The target is a STAS domain-containing protein from Streptomyces.

Target sequence: MRIPFTVTHTRSDRGRADVLSPAGEIDHEARPALERTLDALSRPVGQVHLDMARVTFMDSAGLHFLARLELLVGLDGGRLRVTGLGAQPSRVVDLARTLPSLPDLLVSADCVR

Starting minibinder: MSLEERFERELDRKIKRIKRRAKRELSPKKQKKFDKHLENAKEFFLSIIKRVVEENGENSEETEEDFEELLEIFEKFLEYILEYFIER

This is the structural model for those sequences.
Amino acid sequence: MRIPFTVTHTRSDRGRADVLSPAGEIDHEARPALERTLDALSRPVGQVHLDMARVTFMDSAGLHFLARLELLVGLDGGRLRVTGLGAQPSRVVDLARTLPSLPDLLVSADCVR
Amino acid sequence: MSLEERFERELDRKIKRIKRRAKRELSPKKQKKFDKHLENAKEFFLSIIKRVVEENGENSEETEEDFEELLEIFEKFLEYILEYFIER
């Protein structure tokens, strides 16, 4: 049985702090949930913690999401913290950092594997 | 032909090559899932080259450098995805 992709989104009452906890495989089928999550961010974006510990795989949909998130955080002057990048997502991110014409992925983020 | 059309043809060539490898190494069910990821990757990289052209112009030295770099990255990206399906 396939575990459906989900995103848990928690907001702090004390400010513009968002915790995003995706789970499963980030592919094109995950896009609607990821887009809803981006639309639901507190604006202006303040503190965002992206917990990737439950993400086992990602393809280009994951890169698109990370690029959008990093851009939104940067435009609003917020801070992004990324934790739990597994081996496969980490390799994909490392490769994607060399892509031209995209915001530098996770340059401002504190990444912990 | 436009640079974008040339880029798409190179993406298709790399997709054809990795599909031959996937046919040898993956079950038919996994091949079907893998094919969907290839199409998603193609759309993503096509969007990138379009932005490169919009920002730097179709005939610039920067665009030609990005063209070659994007193809190299695309190939490695497909390999990372395939490796995931092989290990599962």
């Amino acid at each position: 049985m396939r575990i459906p992709f989900t995103v848990t989104h928690t907001r702090s009452d004390r400010g513009r702090a968002d915790v995003l906890s995706p789970a499963g495989e980030i592919d094109h089928e995950a896009r609607p949930a990821l887009e809803r999550t981006l639309d639901a961010l507190s604006r202006p974006v303040g503190q965002v913690h992206l917990d990737m510990a439950r993400v086992t795989f990602m393809d280009s949909a994951g890169l698109h999401f990370l690029a959008r998130l990093e851009l939104l955080v940067g435009l609003d002057g917020g801070r992004l913290r990324v934790t739990g990048l597994g081996a496969q997502p980490s390799r994909v991110v490392d490769l994607a950092r060399t892509l031209p014409s995209l915001p530098d992925l996770l340059v401002s983020a504190d990444c912990v594997r | 032909m436009s640079l974008e059309e040339r880029f798409e043809r190179e993406l298709d060539r790399k997709i054809k090559r990795i599909k031959r490898r996937a046919k040898r190494e993956l079950s038919p069910k996994k091949q079907k899932k893998f094919d969907k990821h290839l199409e998603n990757a193609k759309e993503f990289f096509l969007s990138i080259i379009k932005r490169v052209v919009e920002e730097n112009g179709e005939n610039s030295e920067e665009t030609e450098e990005d063209f070659e770099e994007l193809l190299e990255i695309f190939e490695k990206f497909l390999e990372y995805i395939l490796e995931y399906f092989i290990e599962r």

All structures and binding effects described here were predicted by computer, and none was measured in a laboratory.

## Step 1: K76L, I81D and R88L

With K76L, I81D and R88L, the binder was predicted to bind more weakly than the starting design, which remained the baseline. Originally, Lys76 and Ile81 on the binder's third helix rested against the target's Leu95 and Phe57, respectively, while Arg88, in the following loop, formed a salt bridge with target Glu25.

The variant could not be placed reliably on the target. Putting a charged aspartate beside an aromatic ring may have been costly, as may removing the salt bridge.

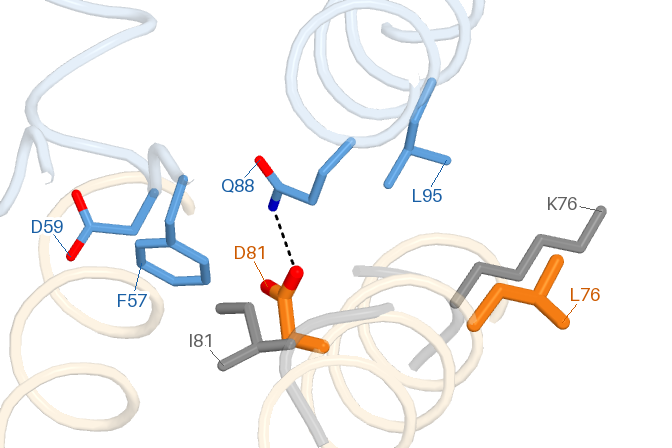
I81D and K76L, with old side chains in gray, new ones in orange, and target Phe57, Asp59, Gln88 and Leu95 in blue. Dashes in these pictures mark polar contacts in a single prediction; the text counts only contacts that most of the models share.

## Step 2: I73V

I73V left predicted binding about the same and was not kept. On the third helix, isoleucine had touched the target's Leu95, Thr98 and Leu99. Valine, one carbon smaller, still reached the leucines but missed Thr98, suggesting that this position could tolerate a little trimming.

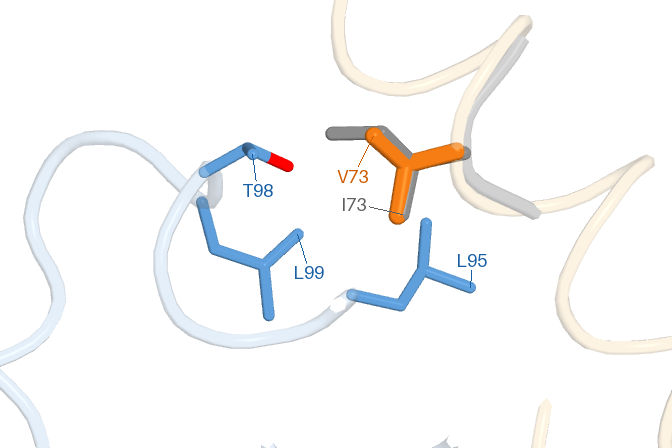
I73V beside target Leu95, Thr98 and Leu99.

## Step 3: I48E and E69K

The design carrying I48E and E69K was predicted to bind far more tightly, and it became the baseline. On the binder's second helix, Ile48 had packed against target Leu99, whereas Glu48 hydrogen-bonded to target Ser101. On the third helix, Glu69 had only grazed target Thr98, whereas Lys69 lay against it and hydrogen-bonded to its backbone.

Elsewhere, binder Glu55 lost its bond to Ser101, and binder Lys33 was no longer near the like charge of target Arg2. The new polar contacts plausibly helped, though neither mutation can be credited alone.

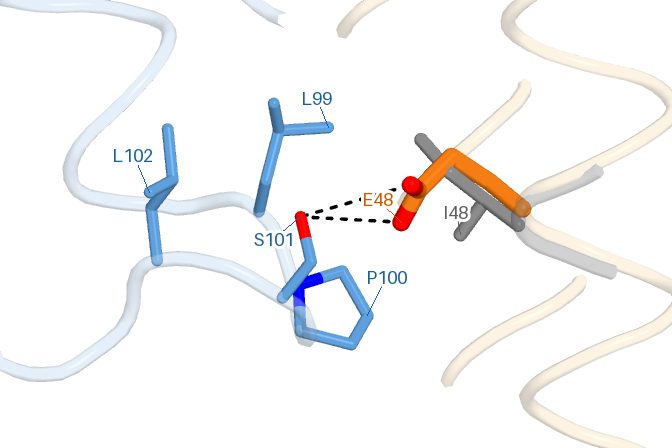
I48E beside target Leu99, Pro100, Ser101 and Leu102.

## Step 4: F44H and K76A

Combining F44H with K76A gave a binder predicted to bind far more weakly, and both were dropped. Phe44, on the second helix, had nestled among the target's Ser60, Leu63, His64 and Leu99, while binder Lys76 touched target Leu95.

No dependable model of the complex emerged. The smaller, more polar histidine may have suited the leucines poorly, but alanine also removed most of the side chain at position 76.

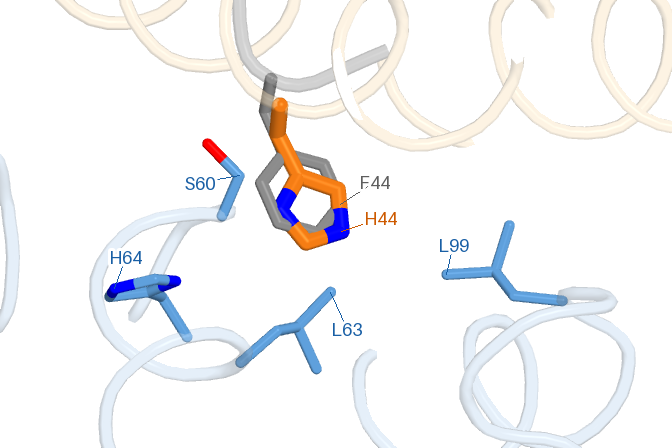
F44H among target Ser60, Leu63, His64 and Leu99.

## Step 5: K76E, F77L and E83F

Next came K76E, F77L and E83F, a variant predicted to bind much more weakly. In the baseline's third helix, Lys76 met target Leu95, Phe77 covered target Asp59, Ser60, Leu63 and Val92, and Glu83 paired with target Arg91.

The variant's position on the target was uncertain. The reversed charge, the missing ring at 77 or the removal of a salt bridge could each have contributed. The baseline stayed.

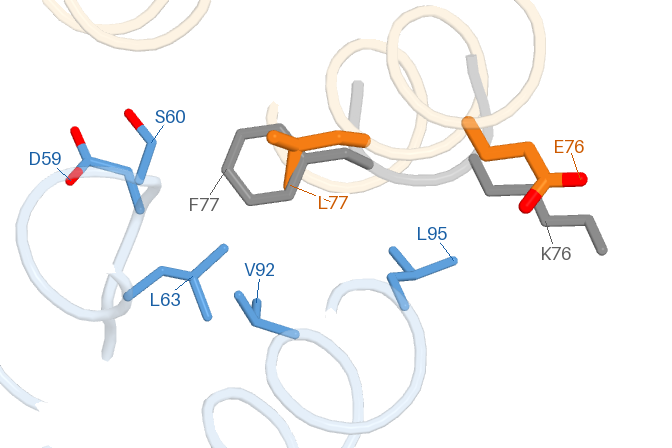
F77L and K76E with target Asp59, Ser60, Leu63, Val92 and Leu95.

## Step 6: R51E, K76F and F77A

After R51E, K76F and F77A, the binder was predicted to bind far more weakly, so none was kept. Arg51, on the second helix, had hydrogen-bonded to the backbone of target Pro100 and touched Ser101, while binder Lys76 and Phe77 had the same partners as in the previous step.

Again, no trustworthy complex was found. Both this variant and the previous one removed the ring at 77, hinting that it mattered, although both also changed position 76.

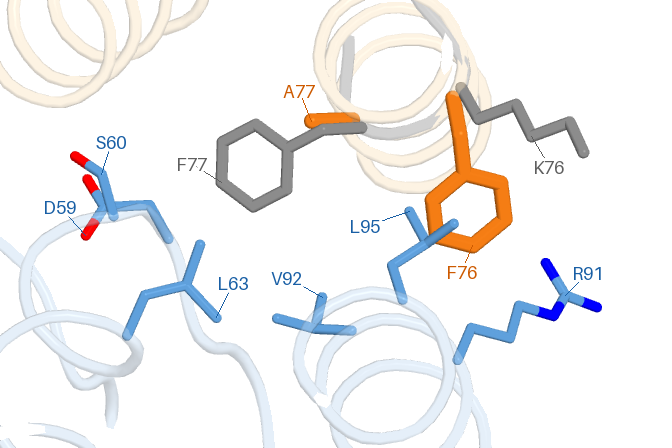
F77A and K76F, overlaid on the earlier design's pose, near target Asp59, Ser60, Leu63 and Leu95.

## Step 7: L70T

On its own, L70T produced a design predicted to bind more tightly, and it was carried forward. Leu70, on the third helix, had only skimmed the target's Leu99 and Pro100, but the shorter threonine settled against Leu99.

Farther away, binder Asn40 gained a hydrogen bond to target Asp59, binder Glu43 a salt bridge with target Arg31, and binder Lys69 contact with Pro100. Some packing was lost, including that of binder Phe44 against Leu99. The smaller side chain may have let the binder seat itself differently.

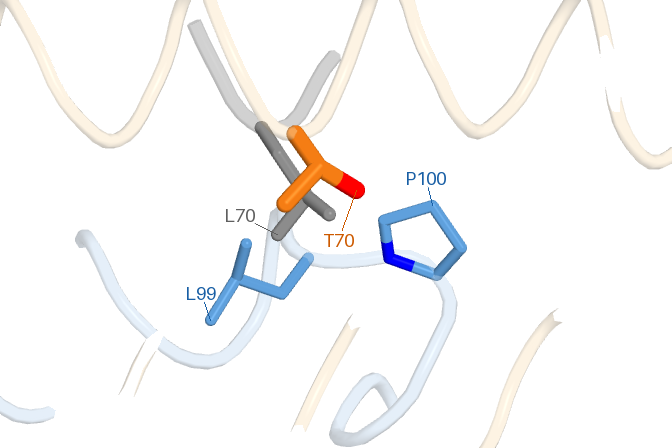
L70T next to target Leu99 and Pro100.

## Step 8: N40S, F44M and R51Q

A variant with N40S, F44M and R51Q, all on the second helix, was predicted to bind more weakly and was set aside. Binder Asn40 had hydrogen-bonded to the target's Arg31, Asp59 and Ser60, whereas serine merely brushed His28 and Ser60. Methionine at 44 kept the ring's contacts with target Ser60 and Leu63 but missed His64 and Leu102. Position 51 made little contact either way.

The salt bridge from binder Glu43 also disappeared, so lost polar contacts and thinner packing may both have played a part.

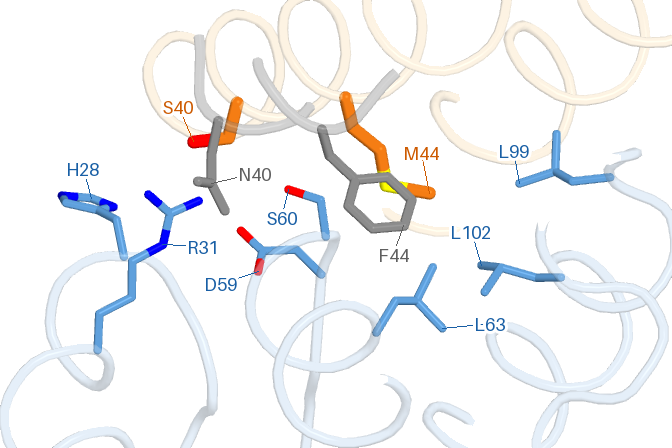
F44M and N40S near target His28, Arg31, Asp59, Ser60, Leu63 and Leu102.

## Step 9: E48I and R51Y

When E48I was paired with R51Y, the design was predicted to bind more weakly, and the baseline held. The restored isoleucine traded a hydrogen bond to target Ser101 for packing against Leu99 and Leu105. Binder Tyr51 engaged more than arginine had, lying against target Ser101, Asp104 and Leu105 and hydrogen-bonding to Asp104.

These added contacts did not explain the result. Losing the Ser101 bond, along with the salt bridge from binder Glu43 to target Arg31, may have outweighed them.

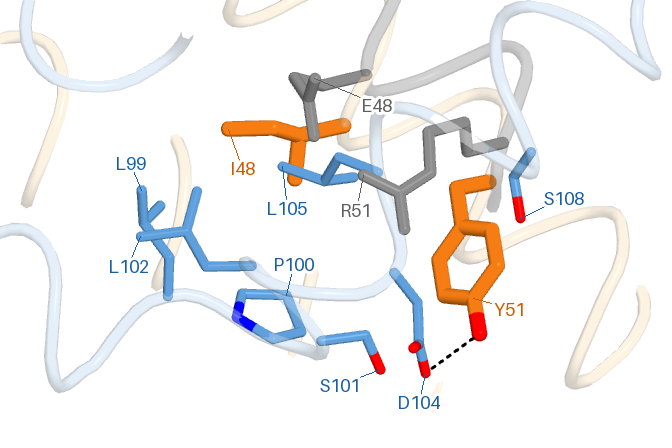
E48I and R51Y alongside target Leu99, Ser101, Asp104 and Leu105.

## Step 10: A41L

The single mutation A41L yielded a binder predicted to bind far more weakly, so alanine stayed. This second-helix position made a backbone hydrogen bond to target Ser60 with either side chain. Elsewhere, binder Lys69 and Thr70 lost their respective contacts with target Pro100 and Leu99, and binder Phe77 exchanged target Asp59 for Leu63.

With the backbone so close to the target, leucine may have been too bulky, though these modest shifts only partly explained so large a drop.

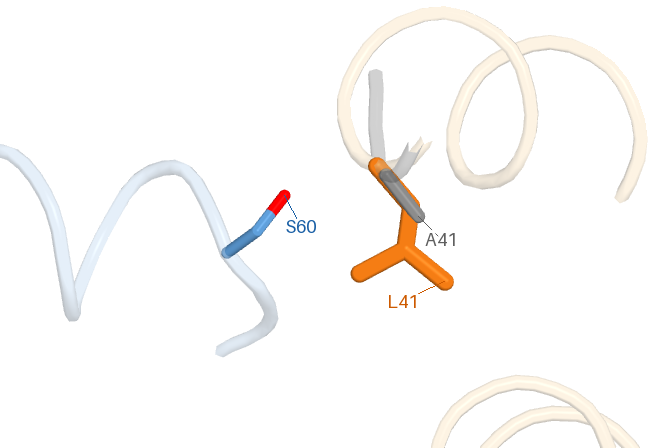
A41L beside target Ser60.

## Step 11: F77Y

With F77Y, the design was predicted to bind more tightly and became the new baseline. Tyrosine preserved the phenylalanine's packing against target Asp59, Ser60 and Leu95, and added a hydrogen bond to the Ser60 backbone. Binder Glu48 also gained contact with target Leu102.

Tyrosine differs from phenylalanine only by a hydroxyl group, so the likely benefit was satisfying a polar backbone group without giving up the ring.

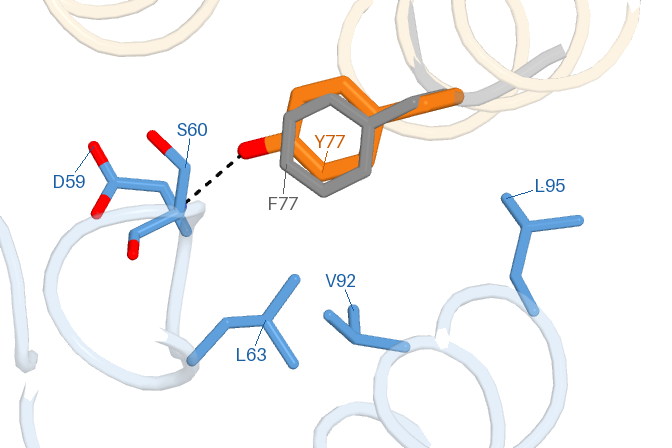
F77Y among target Asp59, Ser60, Leu63, Val92 and Leu95.

## Step 12: K36L, I73V and Y84W

Together, K36L, I73V and Y84W gave a design predicted to bind more tightly, and all three entered the baseline. On the second helix, Lys36 had scarcely reached target Glu29, and leucine found no lasting partner. On the third, Val73 kept target Thr98 and Leu99 but lost Leu95, while Trp84 lay against target Phe57 and Gln88, as tyrosine had. Binder Lys69 gained packing against Thr98.

The larger ring at 84 might have covered its partners better. That would fit the earlier neutral result for I73V, but Y84W was never tested alone.

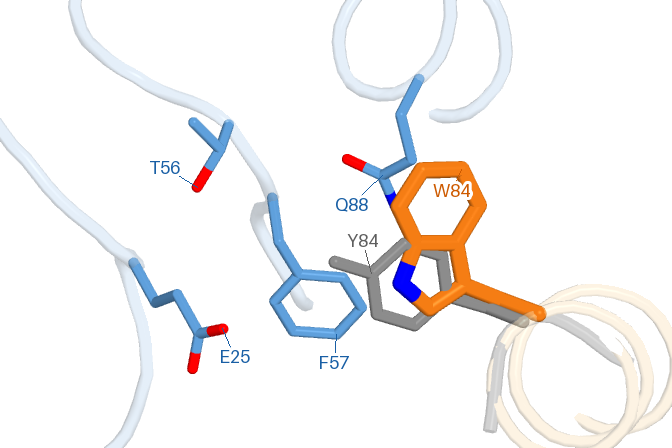
Y84W near target Glu25, Thr56, Phe57 and Gln88.

## Step 13: N40S and E48I

Predicted binding was essentially unchanged by N40S and E48I, and neither was adopted. Serine retained the backbone hydrogen bond to target Ser60 but lost asparagine's bonds to Arg31 and Asp59. Isoleucine touched target Pro100 in place of Ser101 and Leu102.

Meanwhile, binder Glu55 took over hydrogen bonding to Ser101, and binder Val52 met Pro100, which may have compensated. Neither Asn40 nor Glu48 appeared indispensable to this binder.

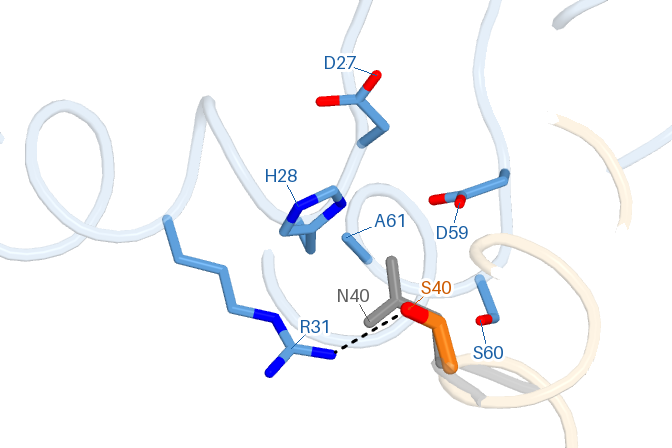
N40S with target His28, Arg31, Asp59 and Ser60.

## Step 14: E43M

The E43M variant was predicted to bind about as tightly as the baseline, which was retained. Glu43, on the second helix, had formed a salt bridge with target Arg31, while methionine made no consistent contact. That bridge apparently added little here, as often happens when water competes for charged groups.

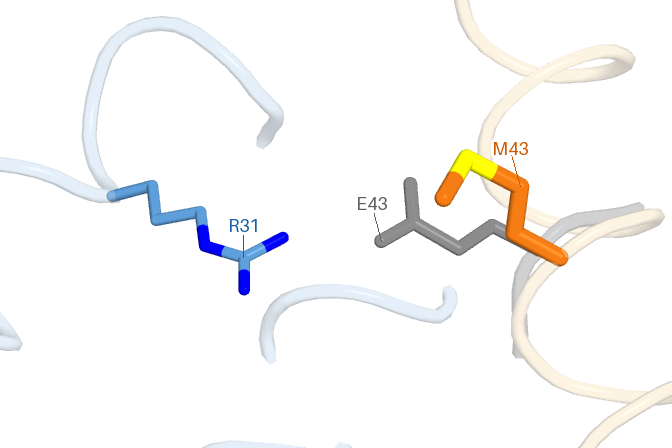
E43M next to target Arg31.

## Step 15: A41L, F45Q and D66W

Carrying A41L, F45Q and D66W, the binder was predicted to bind much more weakly, and the mutations were discarded. On the baseline's second helix, Ala41 made its backbone bond to target Ser60 and Phe45 rested on target Leu99. On the third, Asp66 touched target Pro100.

The variant had no convincing bound arrangement. A41L had been very damaging alone and may have been enough, so the effects of a polar residue at 45 and a bulky one at 66 remained unclear.

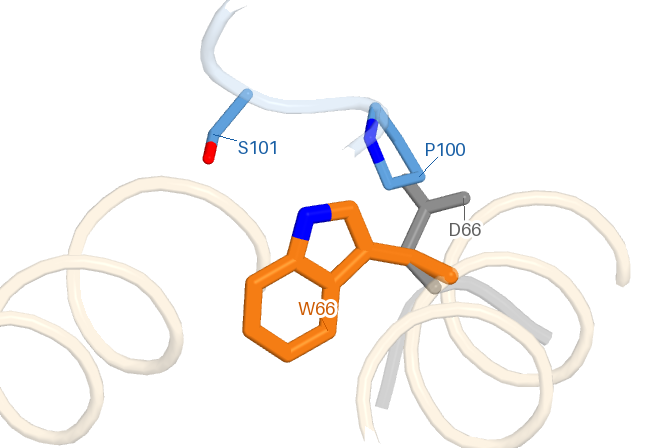
D66W beside target Pro100 and Ser101.

## Step 16: N40T and Y80S

N40T with Y80S made no appreciable difference to predicted binding, and the baseline stood. Threonine kept the backbone bond to target Ser60 and touched Ala61, but lost the bonds to Arg31 and Asp59. On the third helix, Tyr80 had spanned the target's Gln88, Arg91, Val92 and Leu95, whereas serine hardly reached Leu95.

New packing of binder Lys76 against Leu95 and binder Tyr77 against Val92 may have partly replaced the missing ring.

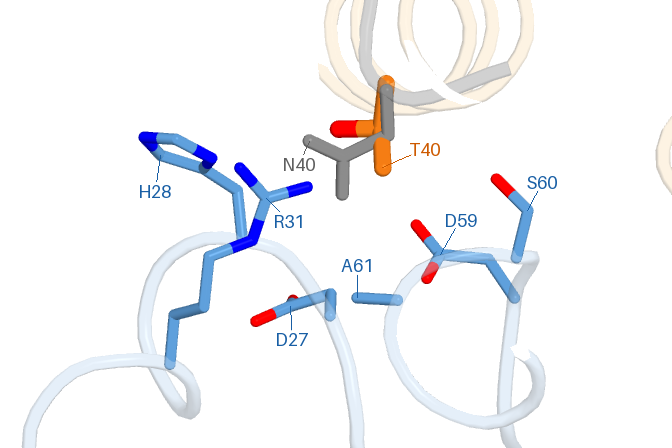
N40T near target His28, Arg31, Asp59, Ser60 and Ala61.

## Step 17: Y80N

With Y80N alone, the design was predicted to bind more weakly, so tyrosine stayed. Asparagine replaced the ring's broad packing with a hydrogen bond to target Gln88. Binder Asn40 lost its bond to target Arg31, and binder Ala41 its backbone bond to target Ser60, although binder Val73 and Lys76 picked up target Leu95.

Ring loss alone seemed an incomplete explanation, since serine had been tolerated alongside N40T. The cost probably depended on the replacement and on how the rest of the interface adjusted.

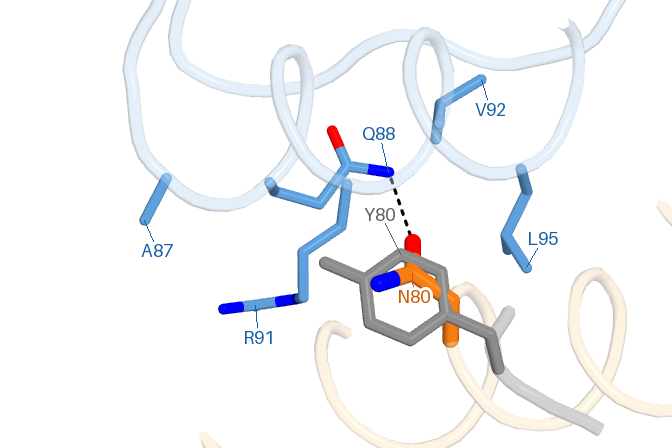
Y80N among target Gln88, Arg91, Val92 and Leu95.

## What the predictions favor

The best design came from step 12 and was predicted to bind far more tightly than the start, with a confidently modelled interface. It carried K36L, I48E, E69K, L70T, I73V, F77Y and Y84W.

Final sequence: MSLEERFERELDRKIKRIKRRAKRELSPKKQKKFDLHLENAKEFFLSEIKRVVEENGENSEETEEDFEKTLEVFEKYLEYILEWFIER

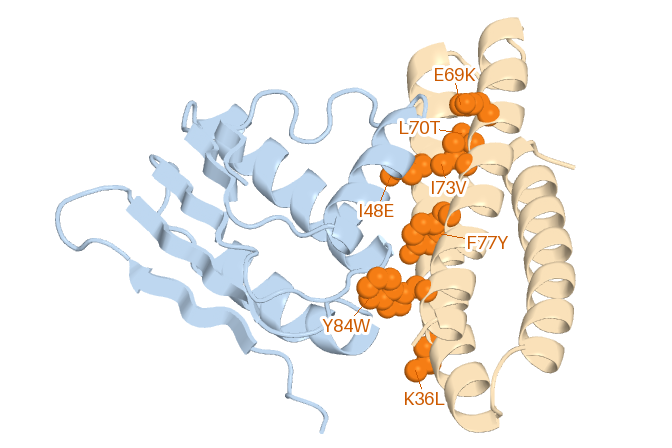
The whole final complex, with the target in pale blue, the binder in pale orange, and side chains that differ from the start as orange spheres.

Around the target's Phe57 to His64, the predictions favor rings combined with hydrogen bonds. On the binder, that means phenylalanine at 44, tryptophan at 84 and, with the most direct support, tyrosine at 77. Binder His37 and Ile81 also packed here, and Asn40 supplied hydrogen bonds, though it was replaceable in some combinations.

Along the target's Thr98 to Leu102, they favor a mixed binder surface: compact threonine at 70, valine or isoleucine at 73, and the pairing of Glu48 with Lys69, with Phe45 retained against target Leu99. On the target helix bearing Gln88 to Leu95, they prefer tyrosine to asparagine at binder position 80.

The clearest change to avoid is leucine at binder position 41, where the small alanine sat close to target Ser60. Combinations that replaced Phe44, removed the ring at 77 or put aspartate at 81 were also predicted to bind more weakly. Overall, the predictions favor a binder that keeps its central aromatic packing, stays small at 41 and 70, and offers polar groups where the target has a partner within reach.